# Mutants of a minibinder against a cyanobacterial DUF4351 protein

The target was a DUF4351 domain-containing protein from Cyanophyceae, possibly a single domain of it.

Target sequence: MAKTLISRDLLQHWLNENVRHAHERGVETGKRQGFKDGQQAGAAFVLQILLEQRLGVLDADLHRWIAELSLSQLCALAVHLPQVTTPADLYAWLKQA

Starting minibinder: MPPPPAGRDRADEYERVGEEFVRVLLDDPDADAARVVAFILSILPNPSPDFLEFLLRIFRVVKEERRRAA

Predicted structure:
């Protein structure tokens, strides 16, 4: 049994399975507000750092807007990130999100 | 030491994990997904699958962009 490294495909499969199972259970436990706030805050922080590295310092309105996105919206923005090359691209996405 | 105020202690923890994730991702451009997950698990023992999914999406986006730039 291999114990030293996890293959990329195996890791991706494991994460996909665990995301699906946790999602099914998470729908039933809506009262873990602190847990959801932590995840959302962490995800927003990651995206703010990466966006500032791509676009330069974000103005306060953009920074606040991203900080208020849901985790689902933050995941969608992460997928869209390769298409965000200017602050205008970010504004356009946020207005339709 | 008093416990942190309710409602903020987990946010600060996840923000710290996110910052370290970005630092590792940028400092080691050849890092694979297994190394990144092992790093996250060393810091945050029970991350939610939704948060792991988010981090994996970021990892894939950054790695694909780096591959195309090379």
């Amino acid at each position: 049994m291999a114990k030293t490294l996890i293959s990329r495909d195996l890791l991706q499969h494991w994460l996909n399975e665990n995301v699906r199972h946790a999602h099914e259970r998470g729908v039933e436990t809506g009262k873990r507000q602190g847990f959801k706030d932590g995840q959302q805050a962490g995800a927003a922080f990651v995206l703010q750092i990466l966006l500032e590295q791509r676009l330069g310092v974000l103005d306060a309105d953009l920074h606040r807007w991203i900080a208020e996105l849901s985790l689902s919206q933050l995941c969608a923005l992460a997928v869209h990130l390769p298409q965000v090359t200017t602050p205008a691209d970010l504004y356009a996405w946020l207005k339709q999100a | 030491m008093p416990p942190p105020p309710a409602g903020r202690d987990r946010a600060d923890e996840y923000e710290r994990v996110g910052e370290e994730f970005v630092r590792v991702l940028l400092d080691d451009p050849d890092a694979d997904a297994a190394r990144v997950v092992a790093f996250i698990l060393s810091i945050l023992p029970n991350p939610s699958p939704d948060f792991l999914e988010f981090l994996l999406r970021i990892f894939r986006v950054v790695k694909e962009e780096r591959r195309r730039a090379a």

All structures and outcomes below were computed rather than measured, and real binding may differ.

## 1. A34T/I58P

A34T/I58P ranked far worse than the starting design, which remained the baseline. Binder Ile58, in helix 3, had rested against target Val46, Leu47, Leu50 and Ala78, whereas Ala34, in helix 2, had no consistent partner. The mutant could not be placed reliably on the target. Proline probably disrupted helix 3, although neither mutation was tested alone.

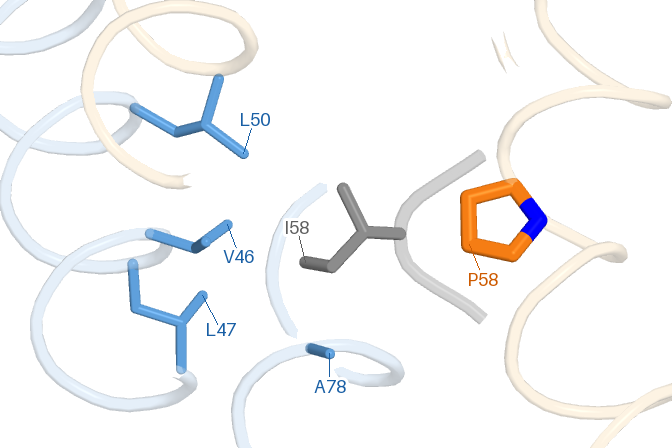
I58P overlaid on the baseline pose near target Val46, Leu47, Leu50 and Ala78, with the old side chain gray, the new one orange and target residues blue. The close-ups each come from a single predicted structure, whose polar contacts are dashed; the text follows the consensus of the predictions, so the two can differ.

## 2. K63Q

K63Q left computed binding essentially unchanged and was not kept. Neither lysine nor glutamine at this helix 3 position engaged the target consistently. The binder settled somewhat differently, but the positive charge appeared dispensable.

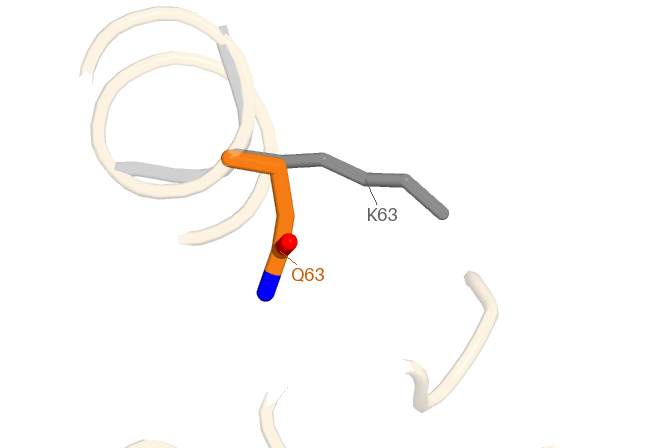
K63Q, with the old binder overlaid on the new pose and no target residue near enough to draw.

## 3. A34Q

A34Q ranked level with the baseline and was set aside. Like the alanine it replaced in helix 2, glutamine formed no lasting contact with the target, although the binder's placement changed. The position evidently had room for a longer, polar side chain.

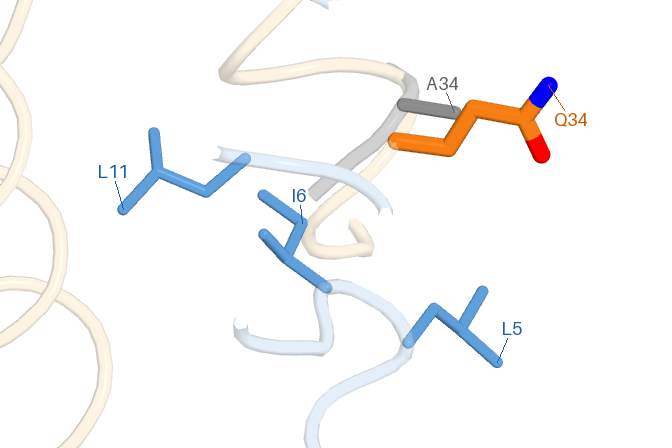
A34Q near target Leu5, Ile6 and Leu11.

## 4. A34V/R60P

A34V/R60P was predicted to weaken binding severely and was discarded. Neither original binder residue had a regular target partner, yet the mutant yielded no trustworthy complex. Proline lacks the backbone amide hydrogen that a helix needs, so a break in helix 3 was a likely cause. A contribution from Val34, whose branched side chain also suits helices less well than alanine, could not be excluded.

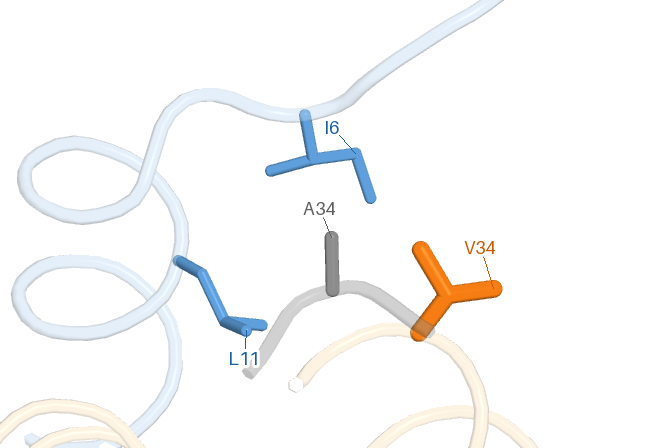
A34V overlaid on the baseline pose near target Ile6 and Leu11.

## 5. E15K/V61T

With E15K/V61T, computed binding went up, and this mutant became the baseline. In binder helix 1, Glu15 had lain against target Phe45; Lys15 reached Ala41 as well, plausibly through its longer aliphatic stem. In helix 3, Thr61 preserved valine's contact with target Pro82 and added a hydrogen bond to the backbone of Ala78. The binder also repositioned, bringing its Leu26 against target Leu50. The gain could not be assigned to either mutation alone.

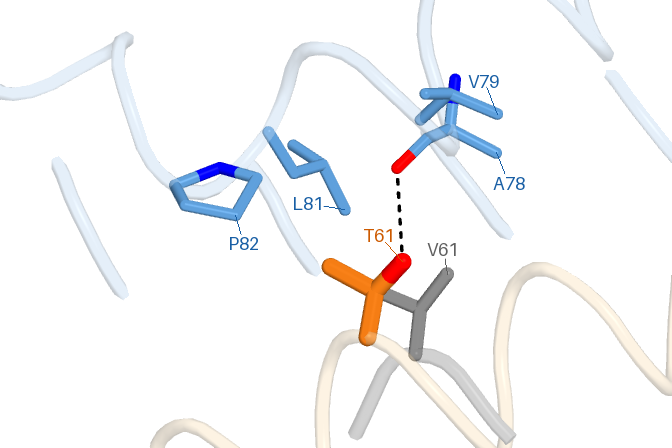
V61T beside target Ala78, Val79, Leu81 and Pro82.

## 6. D12E

D12E made no appreciable difference to predicted binding and was not retained. Neither acidic residue at this helix 1 position held a contact with the target. Elsewhere, binder Ala34 lost a contact it had by then formed with target Ile6, at no evident cost.

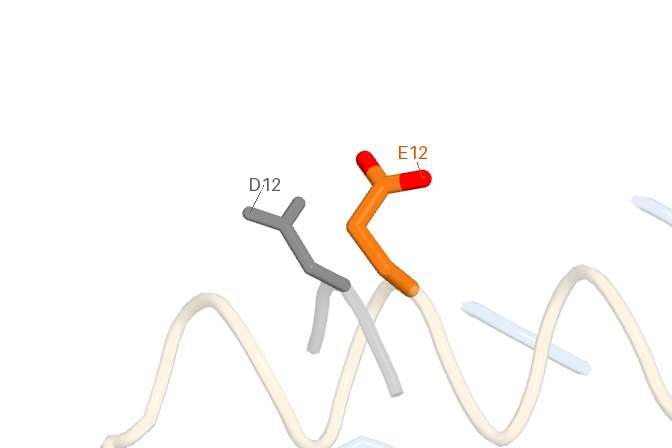
D12E, with no target residue within drawing distance.

## 7. D32E

D32E ranked about the same as the baseline, which stayed in place. Binder Asp32, in the loop before helix 2, had grazed target Ile6, and the longer glutamate brushed Leu5 instead. Binder Phe51 gained contact with target Ala43, while binder Tyr14 lost target Phe35. Exchanging one marginal loop contact for another apparently mattered little.

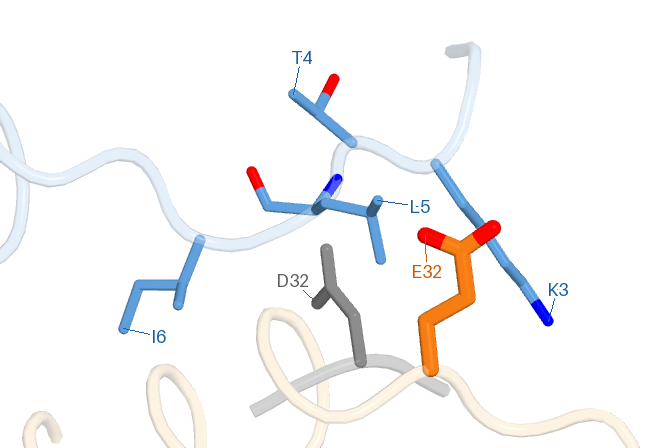
D32E near target Lys3, Thr4, Leu5 and Ile6.

## 8. S48G

S48G was predicted to boost binding and was carried forward. Binder Ser48, in the loop leading into helix 3, had leaned on target Gln39 and hydrogen-bonded to it, whereas glycine made only glancing contact. Elsewhere, binder Phe21 picked up a contact with target Val46. The local loss did not explain the improvement; glycine's conformational freedom may have let the neighboring helices seat better.

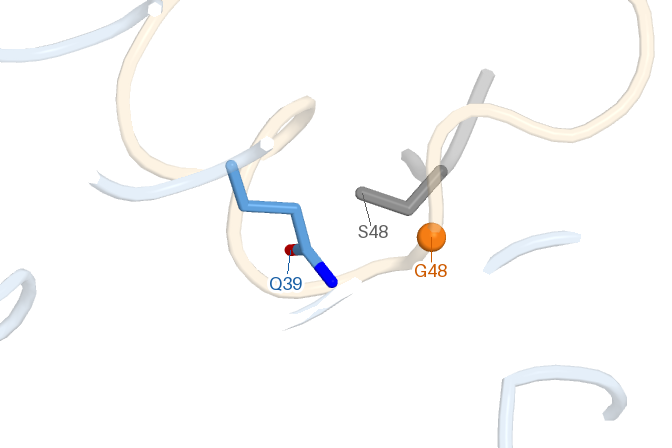
S48G next to target Gln39.

## 9. T61V

The reversion T61V had no clear effect on computed binding, so the baseline kept threonine. Valine still met target Pro82 but could not hydrogen-bond to the Ala78 backbone. The binder moved, and its Arg57 came against target Val79. The hydrogen bond therefore seemed dispensable in this background, hinting that Lys15 had mattered more in mutant 5.

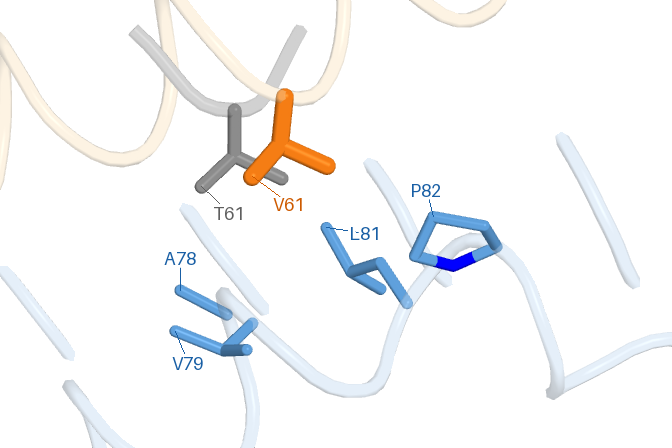
T61V beside target Ala78, Val79, Leu81 and Pro82.

## 10. V24I/F54W

Computed binding went down sharply with V24I/F54W, which was rejected. Binder Val24, in helix 1, had no persistent target contact, but Phe54, in helix 3, had been nestled among target Ala43, Val46, Leu47, Leu71, Leu74 and Cys75. No dependable arrangement of the complex emerged. Crowding of this hydrophobic pocket was the likelier cause, though the pair alone could not establish it.

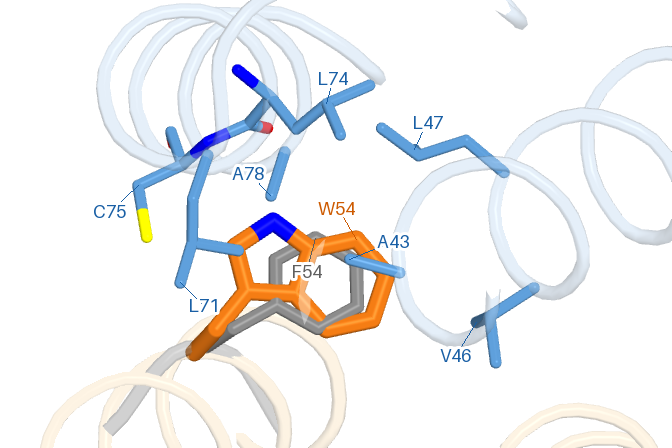
F54W overlaid on the baseline pose among target Ala43, Val46, Leu47, Leu71, Leu74, Cys75 and Ala78.

## 11. F54W

F54W by itself ranked far worse than the baseline and was dropped. The binder again lacked a credible position on the target, so this mutation sufficed to account for the preceding result. The pocket that accommodated a phenyl ring was probably too tight for tryptophan's larger indole.

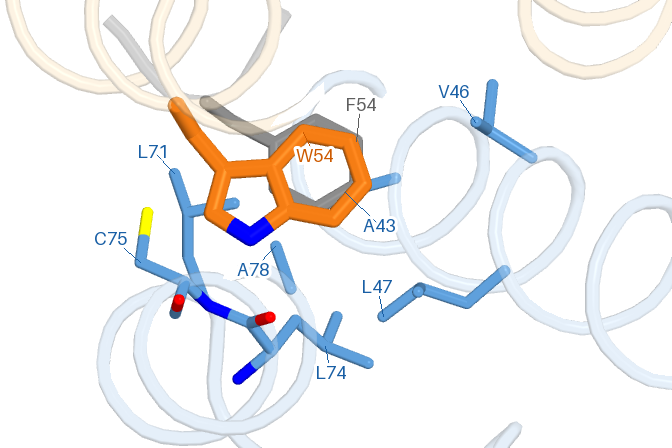
The single mutation F54W overlaid on the baseline pose among target Ala43, Val46, Leu47, Leu71, Leu74, Cys75 and Ala78.

## 12. A38I/E65D

A38I/E65D was predicted to diminish binding greatly and was not adopted. Binder position 38, in helix 2, had no stable target contact with either residue. In helix 3, Asp65 retained glutamate's salt bridge to target Arg54 but no longer reached Pro82. As the binder shifted, its Thr61 met target Leu81, while its Arg10 and Phe21 parted from target Phe35 and Val46, respectively. The shorter acid may have pulled the binder out of register, or isoleucine may have disturbed its fold; the two were not separated.

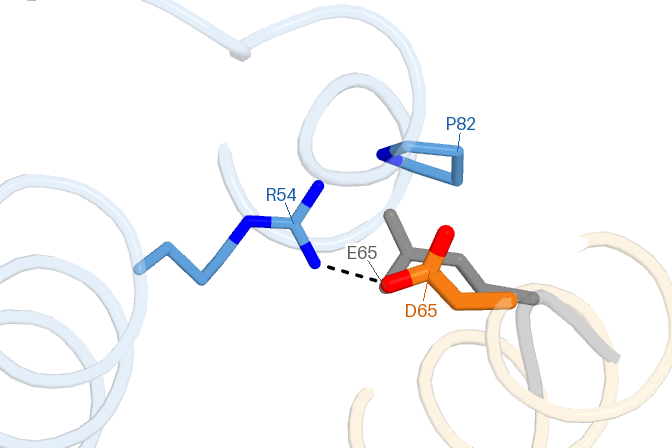
E65D near target Arg54 and Pro82, with the old binder overlaid on the new pose.

## 13. F51L

F51L caused a steep fall in computed binding and was discarded. Binder Phe51, early in helix 3, had covered target Gln39 and Gly42, with a backbone hydrogen bond to Gln39. With leucine, the binder's placement became uncertain. Glycine leaves a shallow patch on a helix that a flat ring can cover well, and the smaller, branched leucine probably could not fill it.

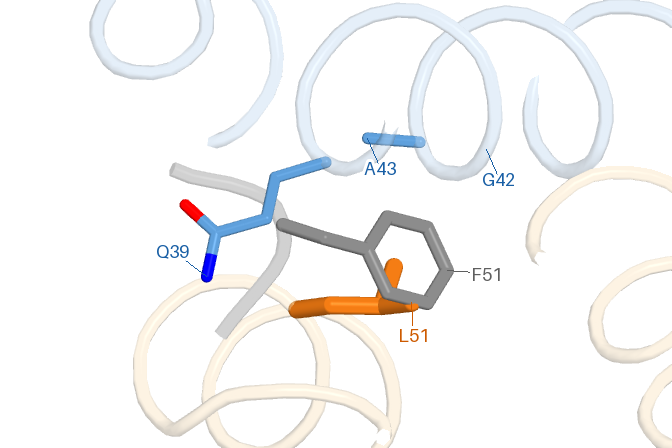
F51L beside target Gln39, Gly42 and Ala43.

## 14. P49M

P49M was predicted to strengthen binding and became the new baseline. Binder Pro49, at the start of helix 3, had touched target Ala22, His23 and Gly26. In the rearranged complex, methionine lay instead against target Arg8, Leu11, Gln12 and Leu15, and binder Leu56 also reached target Leu11. The long, flexible, nonpolar side chain plausibly suited the leucines of the target's N-terminal helix and helped bring that helix against the binder.

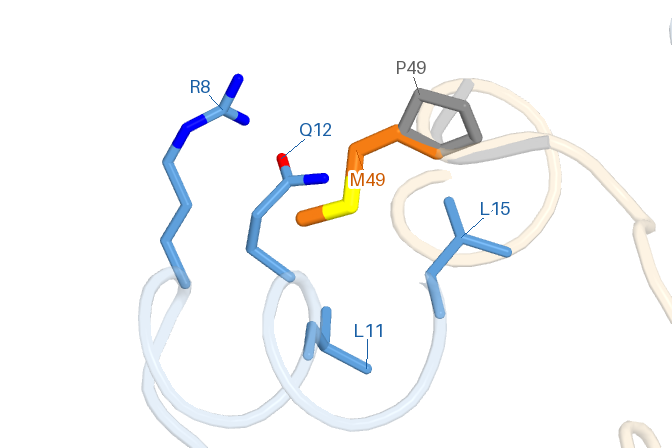
P49M against target Arg8, Leu11, Gln12 and Leu15, with the old binder overlaid on the new pose.

## 15. A11W/E53V

A11W/E53V ranked much worse, and the baseline stood. Binder Ala11, in helix 1, had skimmed target Gly38 and Ala41, while Glu53, in helix 3, had formed a salt bridge with target Arg8. The mutant gave no convincing bound structure. Tryptophan may have been too bulky where the helices approached, and valine could not preserve the charge pair; either or both could have been responsible.

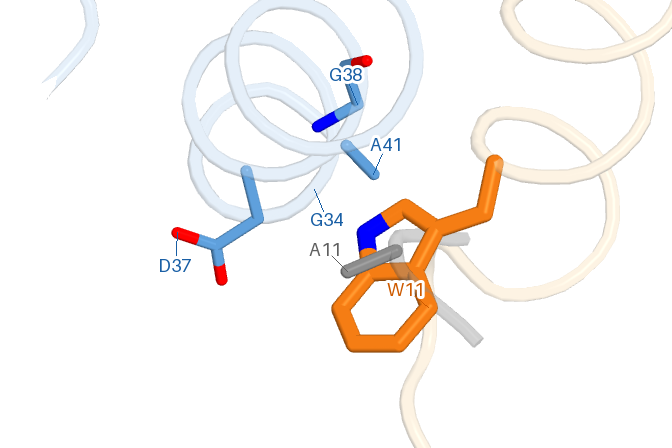
A11W near target Gly34, Asp37, Gly38 and Ala41.

## 16. I58V

Predicted binding held roughly steady with I58V, which was not kept. Binder Ile58 had contacted target Val46, Leu47, Leu50 and Ala78, whereas the shorter valine retained only Val46. Binder Phe54 and Arg57 gained target Leu71 and Cys75, respectively, while binder Val37 lost target Leu11. These adjustments may have offset the smaller side chain.

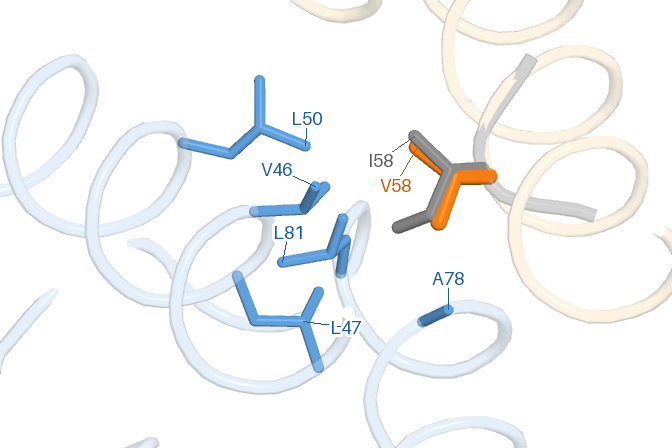
I58V near target Val46, Leu47, Leu50, Ala78 and Leu81.

## Final design and target preferences

The best design was mutant 14, carrying E15K/S48G/P49M/V61T. It ranked far better than the starting design, and its interface was predicted with confidence.

Final sequence: MPPPPAGRDRADEYKRVGEEFVRVLLDDPDADAARVVAFILSILPNPGMDFLEFLLRIFRTVKEERRRAA

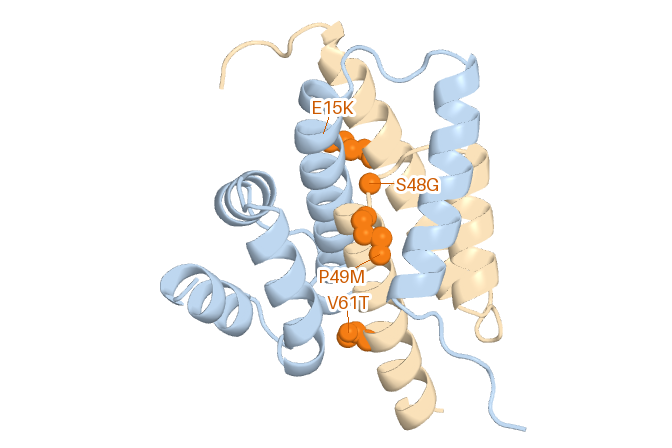
The final complex, with the target pale blue, the binder pale orange and side chains that differ from the start shown as orange spheres.

The predictions favored a largely hydrophobic interface centered on binder helix 3. Phenylalanine was preferred to leucine at position 51, over target Gln39 and Gly42, and to tryptophan at 54, in the pocket around target Val46, Leu47 and Leu74. Position 58 accepted isoleucine or valine, and position 61 threonine or valine beside target Pro82. Binder helix 1 extended the interface, with Tyr14 over target Gly38 and Gln39, Lys15 against Ala41 and Phe45, and Phe21, Val22 and Leu26 along the patch formed by Val46, Ile49 and Leu50.

The predictions also favored glycine at binder position 48 and methionine at 49, where it joined binder Leu52 and Leu56 against target Leu11. Binder Glu53 and Glu65 paired with target Arg8 and Arg54, respectively, and seemed worth preserving, although each was changed only in a double mutant. The substitutions tried singly at peripheral binder positions 12, 32, 34 and 63 offered nothing. The clearest change to avoid was resizing either central phenylalanine, followed, on the weaker evidence of paired mutations, by proline in the middle of helix 3 and added bulk at position 11 or 38.